# Tuning a nanobody against ribosomal protein bS20

The target was small ribosomal subunit protein bS20 from a Poribacteria bacterium: MLRLSARRPEEKFSKGVFVLHRQSAKKHARADKAKRNRNRHRKATLRTVMKQAEIALAEGNVETAQELCRTTTSLLDRAASKGVIKKGTANRQKSRLISKLHALTAEAA

The starting binder was a 114-residue nanobody: QVQLQESGGGLVQAGGSLRLSCAASGSISSNDPMGWYRQAPGKQREFVAISISKVTYYAGSVKGRFTISRDNAKNTVYLQMNSLEPEDTAVYYCNVIKDLERYWGQGTQVTVSA

Predicted complex (target, then binder):
């Protein structure tokens, strides 16, 4: 009754190392996908909050628009810091909101 | 990853009051927007109130009658509903944005009888 797939020295050593490399690569791939999915959802939430800020600005509610712009600015900075969006994109969106808010507050004055 | 549990709904006569509560699992900061939405039968879910940091924003139909408040130490948001009208009848949903993600509760039924 013979041996069959016998354990060879290379198999014992190499297989262990090869299996660990494959598991590590699969683990990194899943983590990378999870991060991309999380960042996609973060962008969507950011767009939703920014839409509410734009609505408040358009309605002329100075006090509410001020706080919503502060909130949106904070979220834009967080998104840039986490790599969810580029810093240039965050800076352009913040500048747009601040300009609209400044125009609104200048008219109310 | 954030679980929300609403409570405080029920049946109330027109002109009455209710206070809704929503407790969030995990840590919620003051910069995490929390709010309330509602959905009446056959209608789309609509915005009711948002608390973002220290500021509140209301739908025009509830402004002056409803008050949103929050207790960040308890990770809880409240909706005080006064002068209730039959058209306020809906399922009320709690919402939070955490780490740039929006989370919903399962809802609590509010029924206002004439």
């Amino acid at each position: 009754m013979l041996r069959l797939s016998a354990r060879r020295p290379e198999e014992k050593f190499s297989k262990g190392v090869f299996v660990l490399h494959r598991q590590s690569a699969k683990k990194h791939a899943r983590a990378d996908k999870a991060k991309r999915n999380r960042n996609r959802h973060r962008k969507a939430t950011l767009r939703t909050v920014m839409k509410q800020a734009e609505i408040a600005l358009a309605e002329g509610n100075v006090e509410t628009a001020q706080e919503l712009c502060r909130t949106t600015t904070s979220l834009l900075d967080r998104a840039a810091s986490k790599g969810v969006i580029k810093k240039g994109t965050a800076n352009r969106q913040k500048s747009r909101l601040i300009s609209k808010l400044h125009a609104l507050t200048a008219e109310a004055a | 990853q954030v679980q929300l549990q609403e409570s405080g709904g029920g049946l109330v006569q027109a002109g009455g009051s209710l206070r809704l509560s929503c407790a969030a699992s995990g840590s919620i900061s003051s910069n995490d927007p929390m709010g309330w939405y509602r959905q009446a039968p056959g209608k789309q879910r609509e915005f009711v109130a948002i608390s973002i940091s220290k500021v509140t924003y209301y739908a025009g139909s509830v402004k002056g009658r409803f008050t949103i408040s929050r207790d960040n130490a308890k990770n809880t948001v409240y909706l005080q509903m006064n002068s209730l009208e039959p058209e306020d009848t809906a399922v009320y949903y709690c919402n939070v944005i955490k780490d740039l993600e929006r989370y919903w509760g399962q809802g609590t039924q509010v029924t206002v009888s004439a």

The site was a largely helical surface of bS20. At one end, the nanobody's CDR2 loop lay against target T64, E67 and T71. At the other, CDR3 met target T45, T48, L75 and A79, along with the positively charged R42 and K82. Residues are numbered sequentially along each chain, not by an antibody scheme.

All structures and binding outcomes here were computed, and none was measured in an assay. Each candidate added one or two swaps to the working design, the best sequence up to that point, and was compared with it. Swaps always refer to the binder.

## Around the three loops

The first candidate was I97Y, in CDR3, where the isoleucine rested against target T45. Once the tyrosine was in the sequence, predicted affinity was about the same. The ring kept T45 and also reached target T48 and V49, so there seemed to be room for it, but touching more residues brought no clear benefit. The swap was not kept.

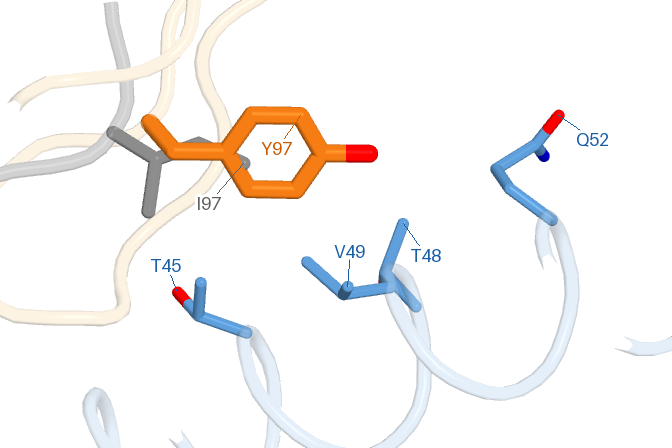
I97Y beside target T45, T48, V49 and Q52, with the old side chain in gray, the new one in orange and target residues in blue. Throughout, dashed lines are the polar contacts of just the one model drawn; the text counts only contacts that most of the models share.

Next came V55I in CDR2 together with R102F in CDR3. The valine had touched target E67, and the arginine had lain along target T48. Predicted binding after these swaps was weaker, and the variant had no reliable placement on the target. Phenylalanine may have been a poor match for the polar surface near T48, but the paired swaps left the cause open. Both were dropped.

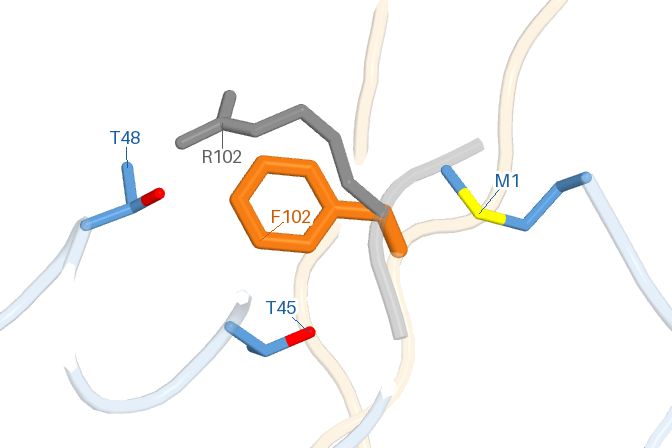
R102F with target M1, T45 and T48.

In CDR1, P33L replaced a proline that only grazed target T71. With P33L, predicted binding improved, and this became the working design. The leucine made no lasting contact itself, but the whole binder shifted. Binder D99 formed a salt bridge with target R78 and binder E101 formed one with target R42, while binder L100 lost a backbone hydrogen bond to target T45. Proline restricts the backbone, so removing it may have let the nanobody settle into better charge pairing.

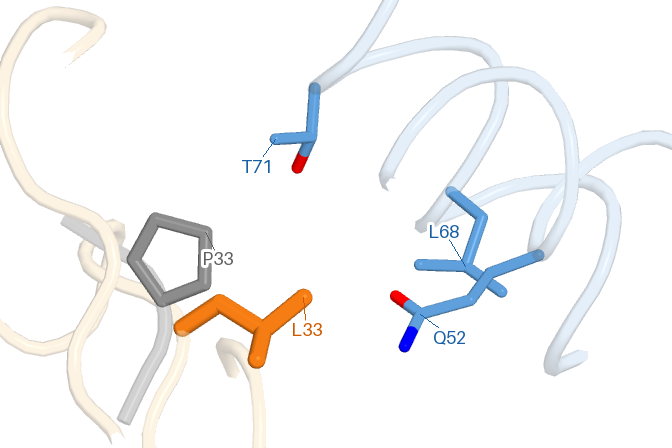
P33L with target Q52, L68 and T71.

## CDR2 and the central helix

V55L changed a valine that now nestled among target E63, T64 and E67. The predicted interaction between the target and this variant suffered badly, with no dependable pose, and the valine stayed. Leucine is longer and branches one carbon farther from the backbone. That shape may have fitted poorly so close to the helix.

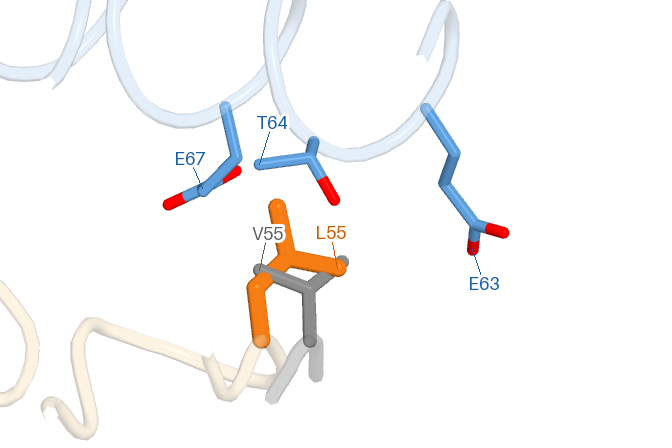
V55L with target E63, T64 and E67.

I50V shortened a CDR2 residue in light contact with target Q52 and L68. The computed verdict was an impaired binder, and the swap was discarded. The valine still brushed Q52 but no longer reached L68. Although new polar contacts appeared, binder I52 came away from target T71, binder V55 from target E67, and binder I97 from target V49. The missing methyl group may have helped seat the surrounding residues.

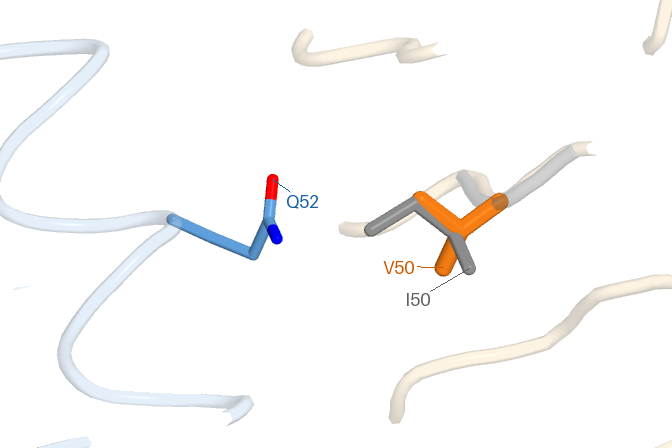
I50V shown as an overlay, near target Q52.

## CDR3 and the basic patch

E101D shortened the CDR3 glutamate that formed a salt bridge with target R42. Once it was in the sequence, predicted affinity was higher, and the swap joined the working design. Aspartate kept the same bridge, while binder I97 lost its contact with target V49. These contacts did not explain the gain.

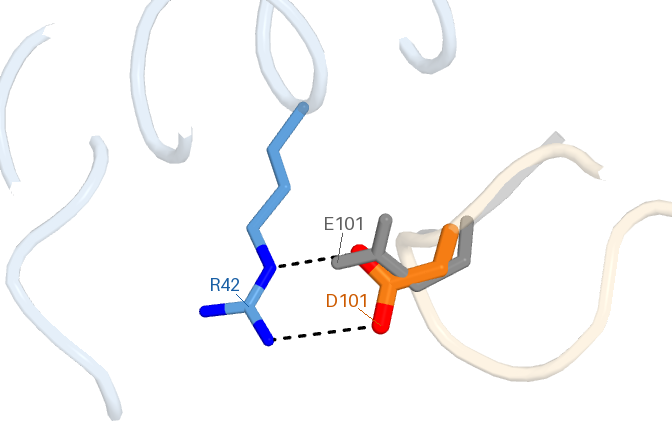
E101D with target R42.

Next door, L100S replaced a leucine surrounded by target R42, L75, R78, A79 and K82. Predicted binding after L100S was far weaker, and no convincing pose emerged. Target L75 and A79, together with the carbon stems of the arginines and lysine, offered a greasy pocket beneath a charged rim. Serine was probably too small and polar to fill it. The leucine stayed.

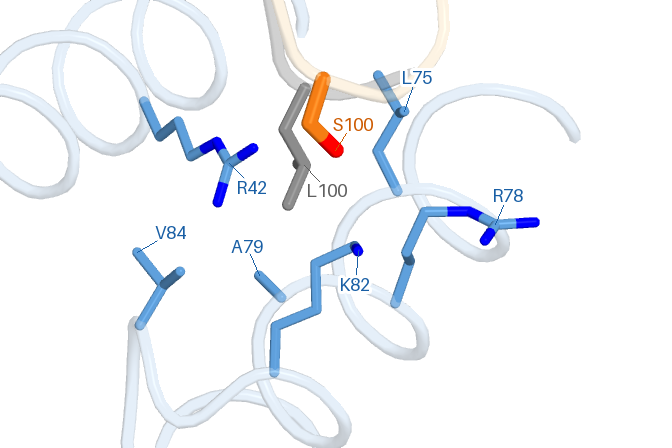
L100S laid onto the earlier design's pose, with target R42, L75, R78, A79, K82 and V84.

## The far end of CDR2

Y57L replaced a tyrosine that hydrogen-bonded to target E59 and leaned on target T64. With Y57L, modelled binding improved, and the swap was carried forward. The leucine gave up E59 but tucked in among target Q52, I55, A56 and T64. Around it, binder F47 in the framework met target I55, binder I50 pressed against target Q52, and the backbone of binder T56 hydrogen-bonded to target T64. A compact hydrophobic side chain apparently suited this groove and let its neighbors close in.

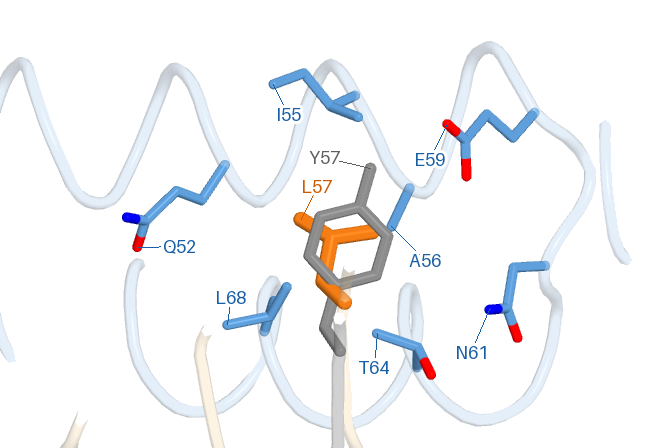
Y57L with target Q52, I55, A56, E59, T64 and L68.

The next candidate paired T56N with L57F, changing both the threonine whose backbone bonded to target T64 and the leucine in the groove. The predicted interaction suffered greatly, and neither swap was kept. The binder shifted, leaving the asparagine without a steady partner and the phenylalanine against target E67 and R70. Binder F47 lost target I55, and binder I50 lost target Q52 and L68. A ring may have been too bulky for the groove, as the earlier tyrosine suggested, though T56N could have contributed.

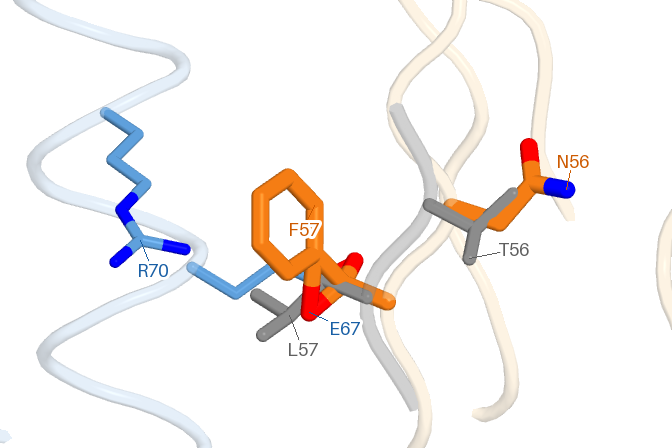
L57F and T56N shown as an overlay, near target E67 and R70.

L57T was then combined with I97F. The leucine had sat among target Q52, I55, A56 and T64, and the CDR3 isoleucine against target T45 and V49. The computed verdict was a severely impaired binder with no trustworthy pose, so both were set aside. Since position 97 had accepted a ring earlier, the smaller, more polar threonine was the likelier cause, but it was not tested alone.

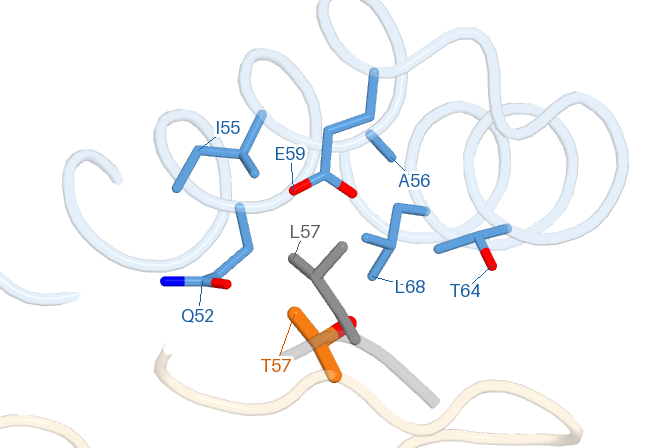
L57T with target Q52, I55, A56, E59, T64 and L68.

## Across the interface

Another candidate combined V55E with L100Y. The valine had sat against target E63, T64 and E67, and the leucine in its pocket, which now also included target L46. Once both swaps were in the sequence, predicted affinity was far lower, and they were dropped. The binder adopted a different pose, with the glutamate at target T71 and S74 and the tyrosine at target N37, R40 and H41. Either swap could have displaced it: glutamate brought negative charge to an acidic patch, and tyrosine may have overfilled the pocket.

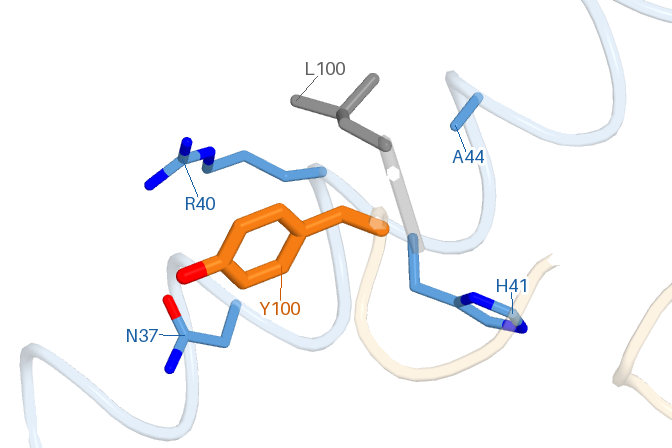
L100Y shown as an overlay, near target N37, R40, H41 and A44.

L33Y in CDR1 came with R102Q in CDR3. The leucine only skimmed target Q52, while the arginine lay along target T48 and hydrogen-bonded to it. Predicted binding after the pair was stronger, and both entered the working design.

The tyrosine reached target V49 and hydrogen-bonded to target T71. The glutamine kept the bond to T48 and also touched target T45. Elsewhere, binder S53 bonded to target E67, binder I97 met T48, and binder L100 regained its backbone bond to T45. Tyrosine plausibly filled unused space, and glutamine removed a positive charge near a basic region, but the credit could not be divided between them.

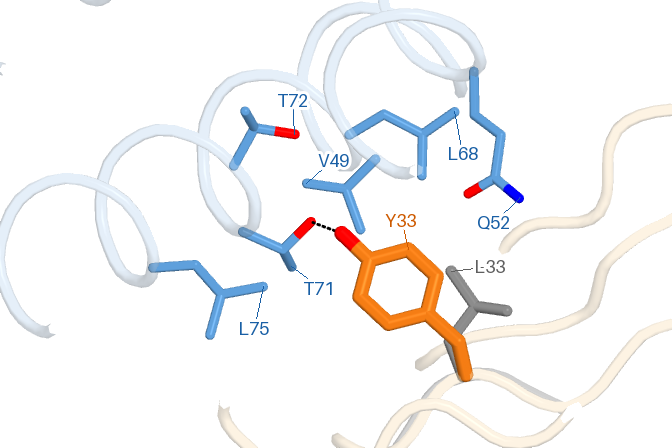
L33Y with target V49, Q52, L68, T71, T72 and L75.

L100E put an acid in place of the leucine held among target R42, L46, L75, R78, A79 and K82. With L100E, predicted binding weakened sharply, no reliable pose was found, and the leucine remained. The positive rim might have seemed a good partner for glutamate. As with serine, though, the pocket's nonpolar floor probably mattered more, and burying a charge there would have been costly.

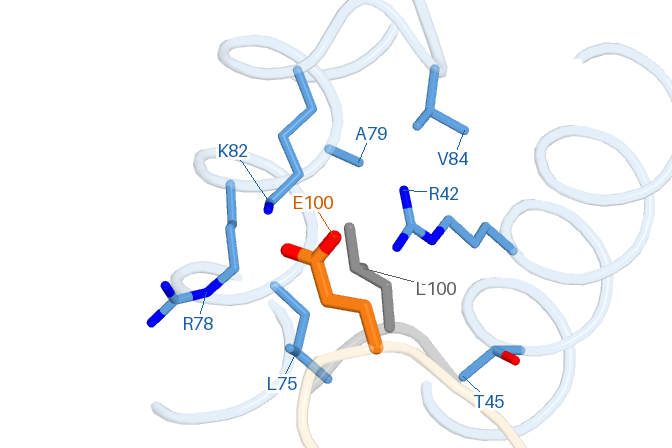
L100E laid onto the earlier design's pose, with target R42, T45, L75, R78, A79, K82 and V84.

Y33V and I50D were tried together. The tyrosine had spanned target V49 and T71, and the isoleucine had rested on target Q52 and L68. The predicted interaction suffered heavily, and the pair was rejected. The valine merely grazed Q52, while the aspartate hydrogen-bonded to Q52 but lost L68. Binder S53 also let go of target E67, and binder I97 of target T45. Both swaps removed nonpolar bulk from the middle of the interface, which one new hydrogen bond probably could not offset.

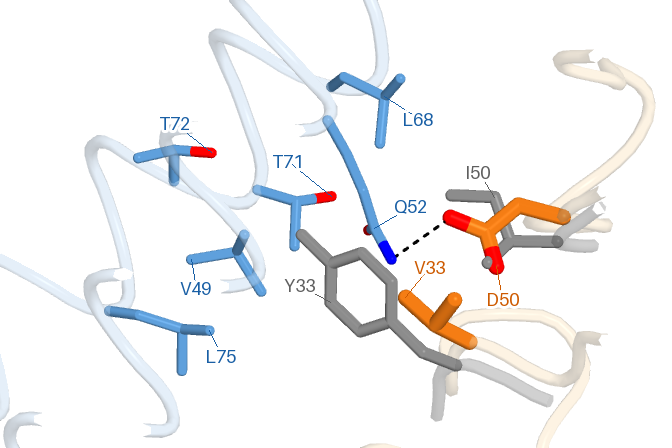
Y33V and I50D with target V49, Q52, L68, T71, T72 and L75.

## The acidic and basic patches

V55I returned on its own, replacing the valine beside target E63, T64 and E67. The computed verdict was a roughly equivalent binder, so the valine stayed. Isoleucine kept those contacts and added target L68, and the backbone of binder Q102 bonded to target H41. Unlike leucine, isoleucine shares valine's branch next to the backbone, which may be why it was tolerated. This cast suspicion on R102F for the earlier paired loss, although the binder had changed since then.

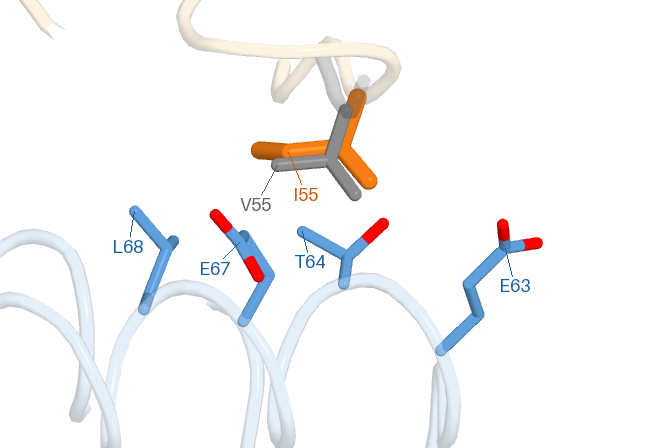
V55I with target E63, T64, E67 and L68.

D101E restored glutamate in place of the aspartate paired with target R42. Once it was in the sequence, predicted affinity was essentially unchanged, and aspartate was retained. The bridge to R42 persisted, and binder D99 gained one to target K82. Aspartate's earlier advantage was therefore not evident in this background, where either acid appeared to serve.

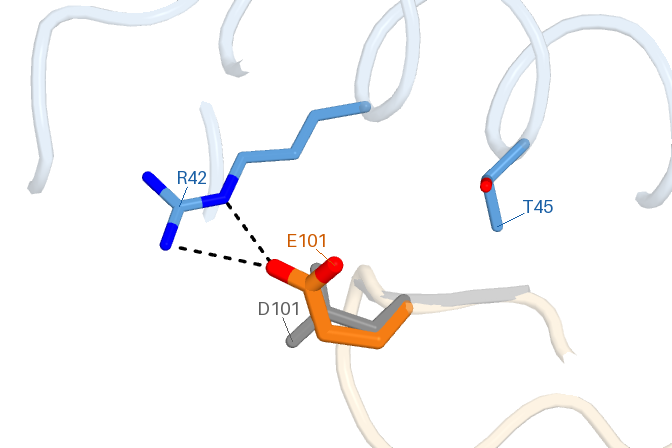
D101E with target R42 and T45.

T56L changed the CDR2 threonine whose backbone hydrogen-bonded to target T64. Predicted binding after T56L was about the same, and the swap was not adopted. The leucine made only slight contact with T64 and the bond was gone, while binder F47 gained target Q52 and binder Q102 a backbone bond to target H41. The side chain probably pointed away from the target, leaving its identity with little effect.

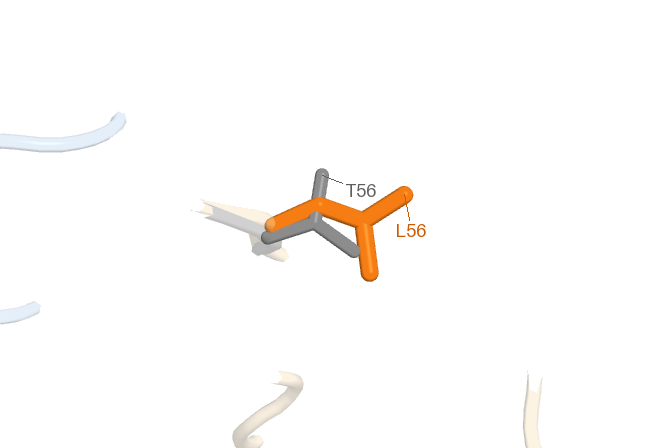
T56L, with no target residue close enough to be drawn.

## What bS20 wants from a binder

The best design overall carried P33Y, Y57L, E101D and R102Q: QVQLQESGGGLVQAGGSLRLSCAASGSISSNDYMGWYRQAPGKQREFVAISISKVTLYAGSVKGRFTISRDNAKNTVYLQMNSLEPEDTAVYYCNVIKDLDQYWGQGTQVTVSA

It had a confidently modelled interface and was predicted to bind far better than the starting nanobody.

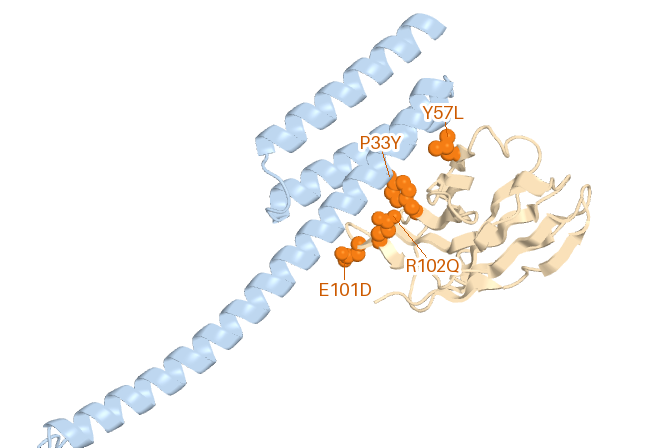
The final complex, with the target in pale blue, the binder in pale orange and the side chains that differ from the start as orange spheres.

The predictions favor a leucine at each end of the interface. Binder L100 fills the pocket around target L46, L75 and A79, and binder L57 fills the groove by target I55 and A56. Between them, they favor isoleucine at binder position 50, against target Q52 and L68, and valine or isoleucine at position 55. Tyrosine at position 33, reaching target V49 and T71, was favored together with glutamine at 102, which bonds to target T48.

Negative charge fits at the rim of the CDR3 pocket, where binder D99 pairs with target R78 and either acid at position 101 pairs with target R42. Binder positions 56 and 97 each tolerated a larger residue without a predicted gain.

The predictions argue against serine or glutamate at binder position 100, leucine at 55 and a shorter side chain at 50. Less certainly, because the evidence came from paired swaps, they also discourage a ring at 100 or 102, an acid at 50 or 55, valine at 33, and threonine or phenylalanine at 57. Overall, they favor well-fitted nonpolar side chains in the hollows between the target's helices, with charges kept at the edges.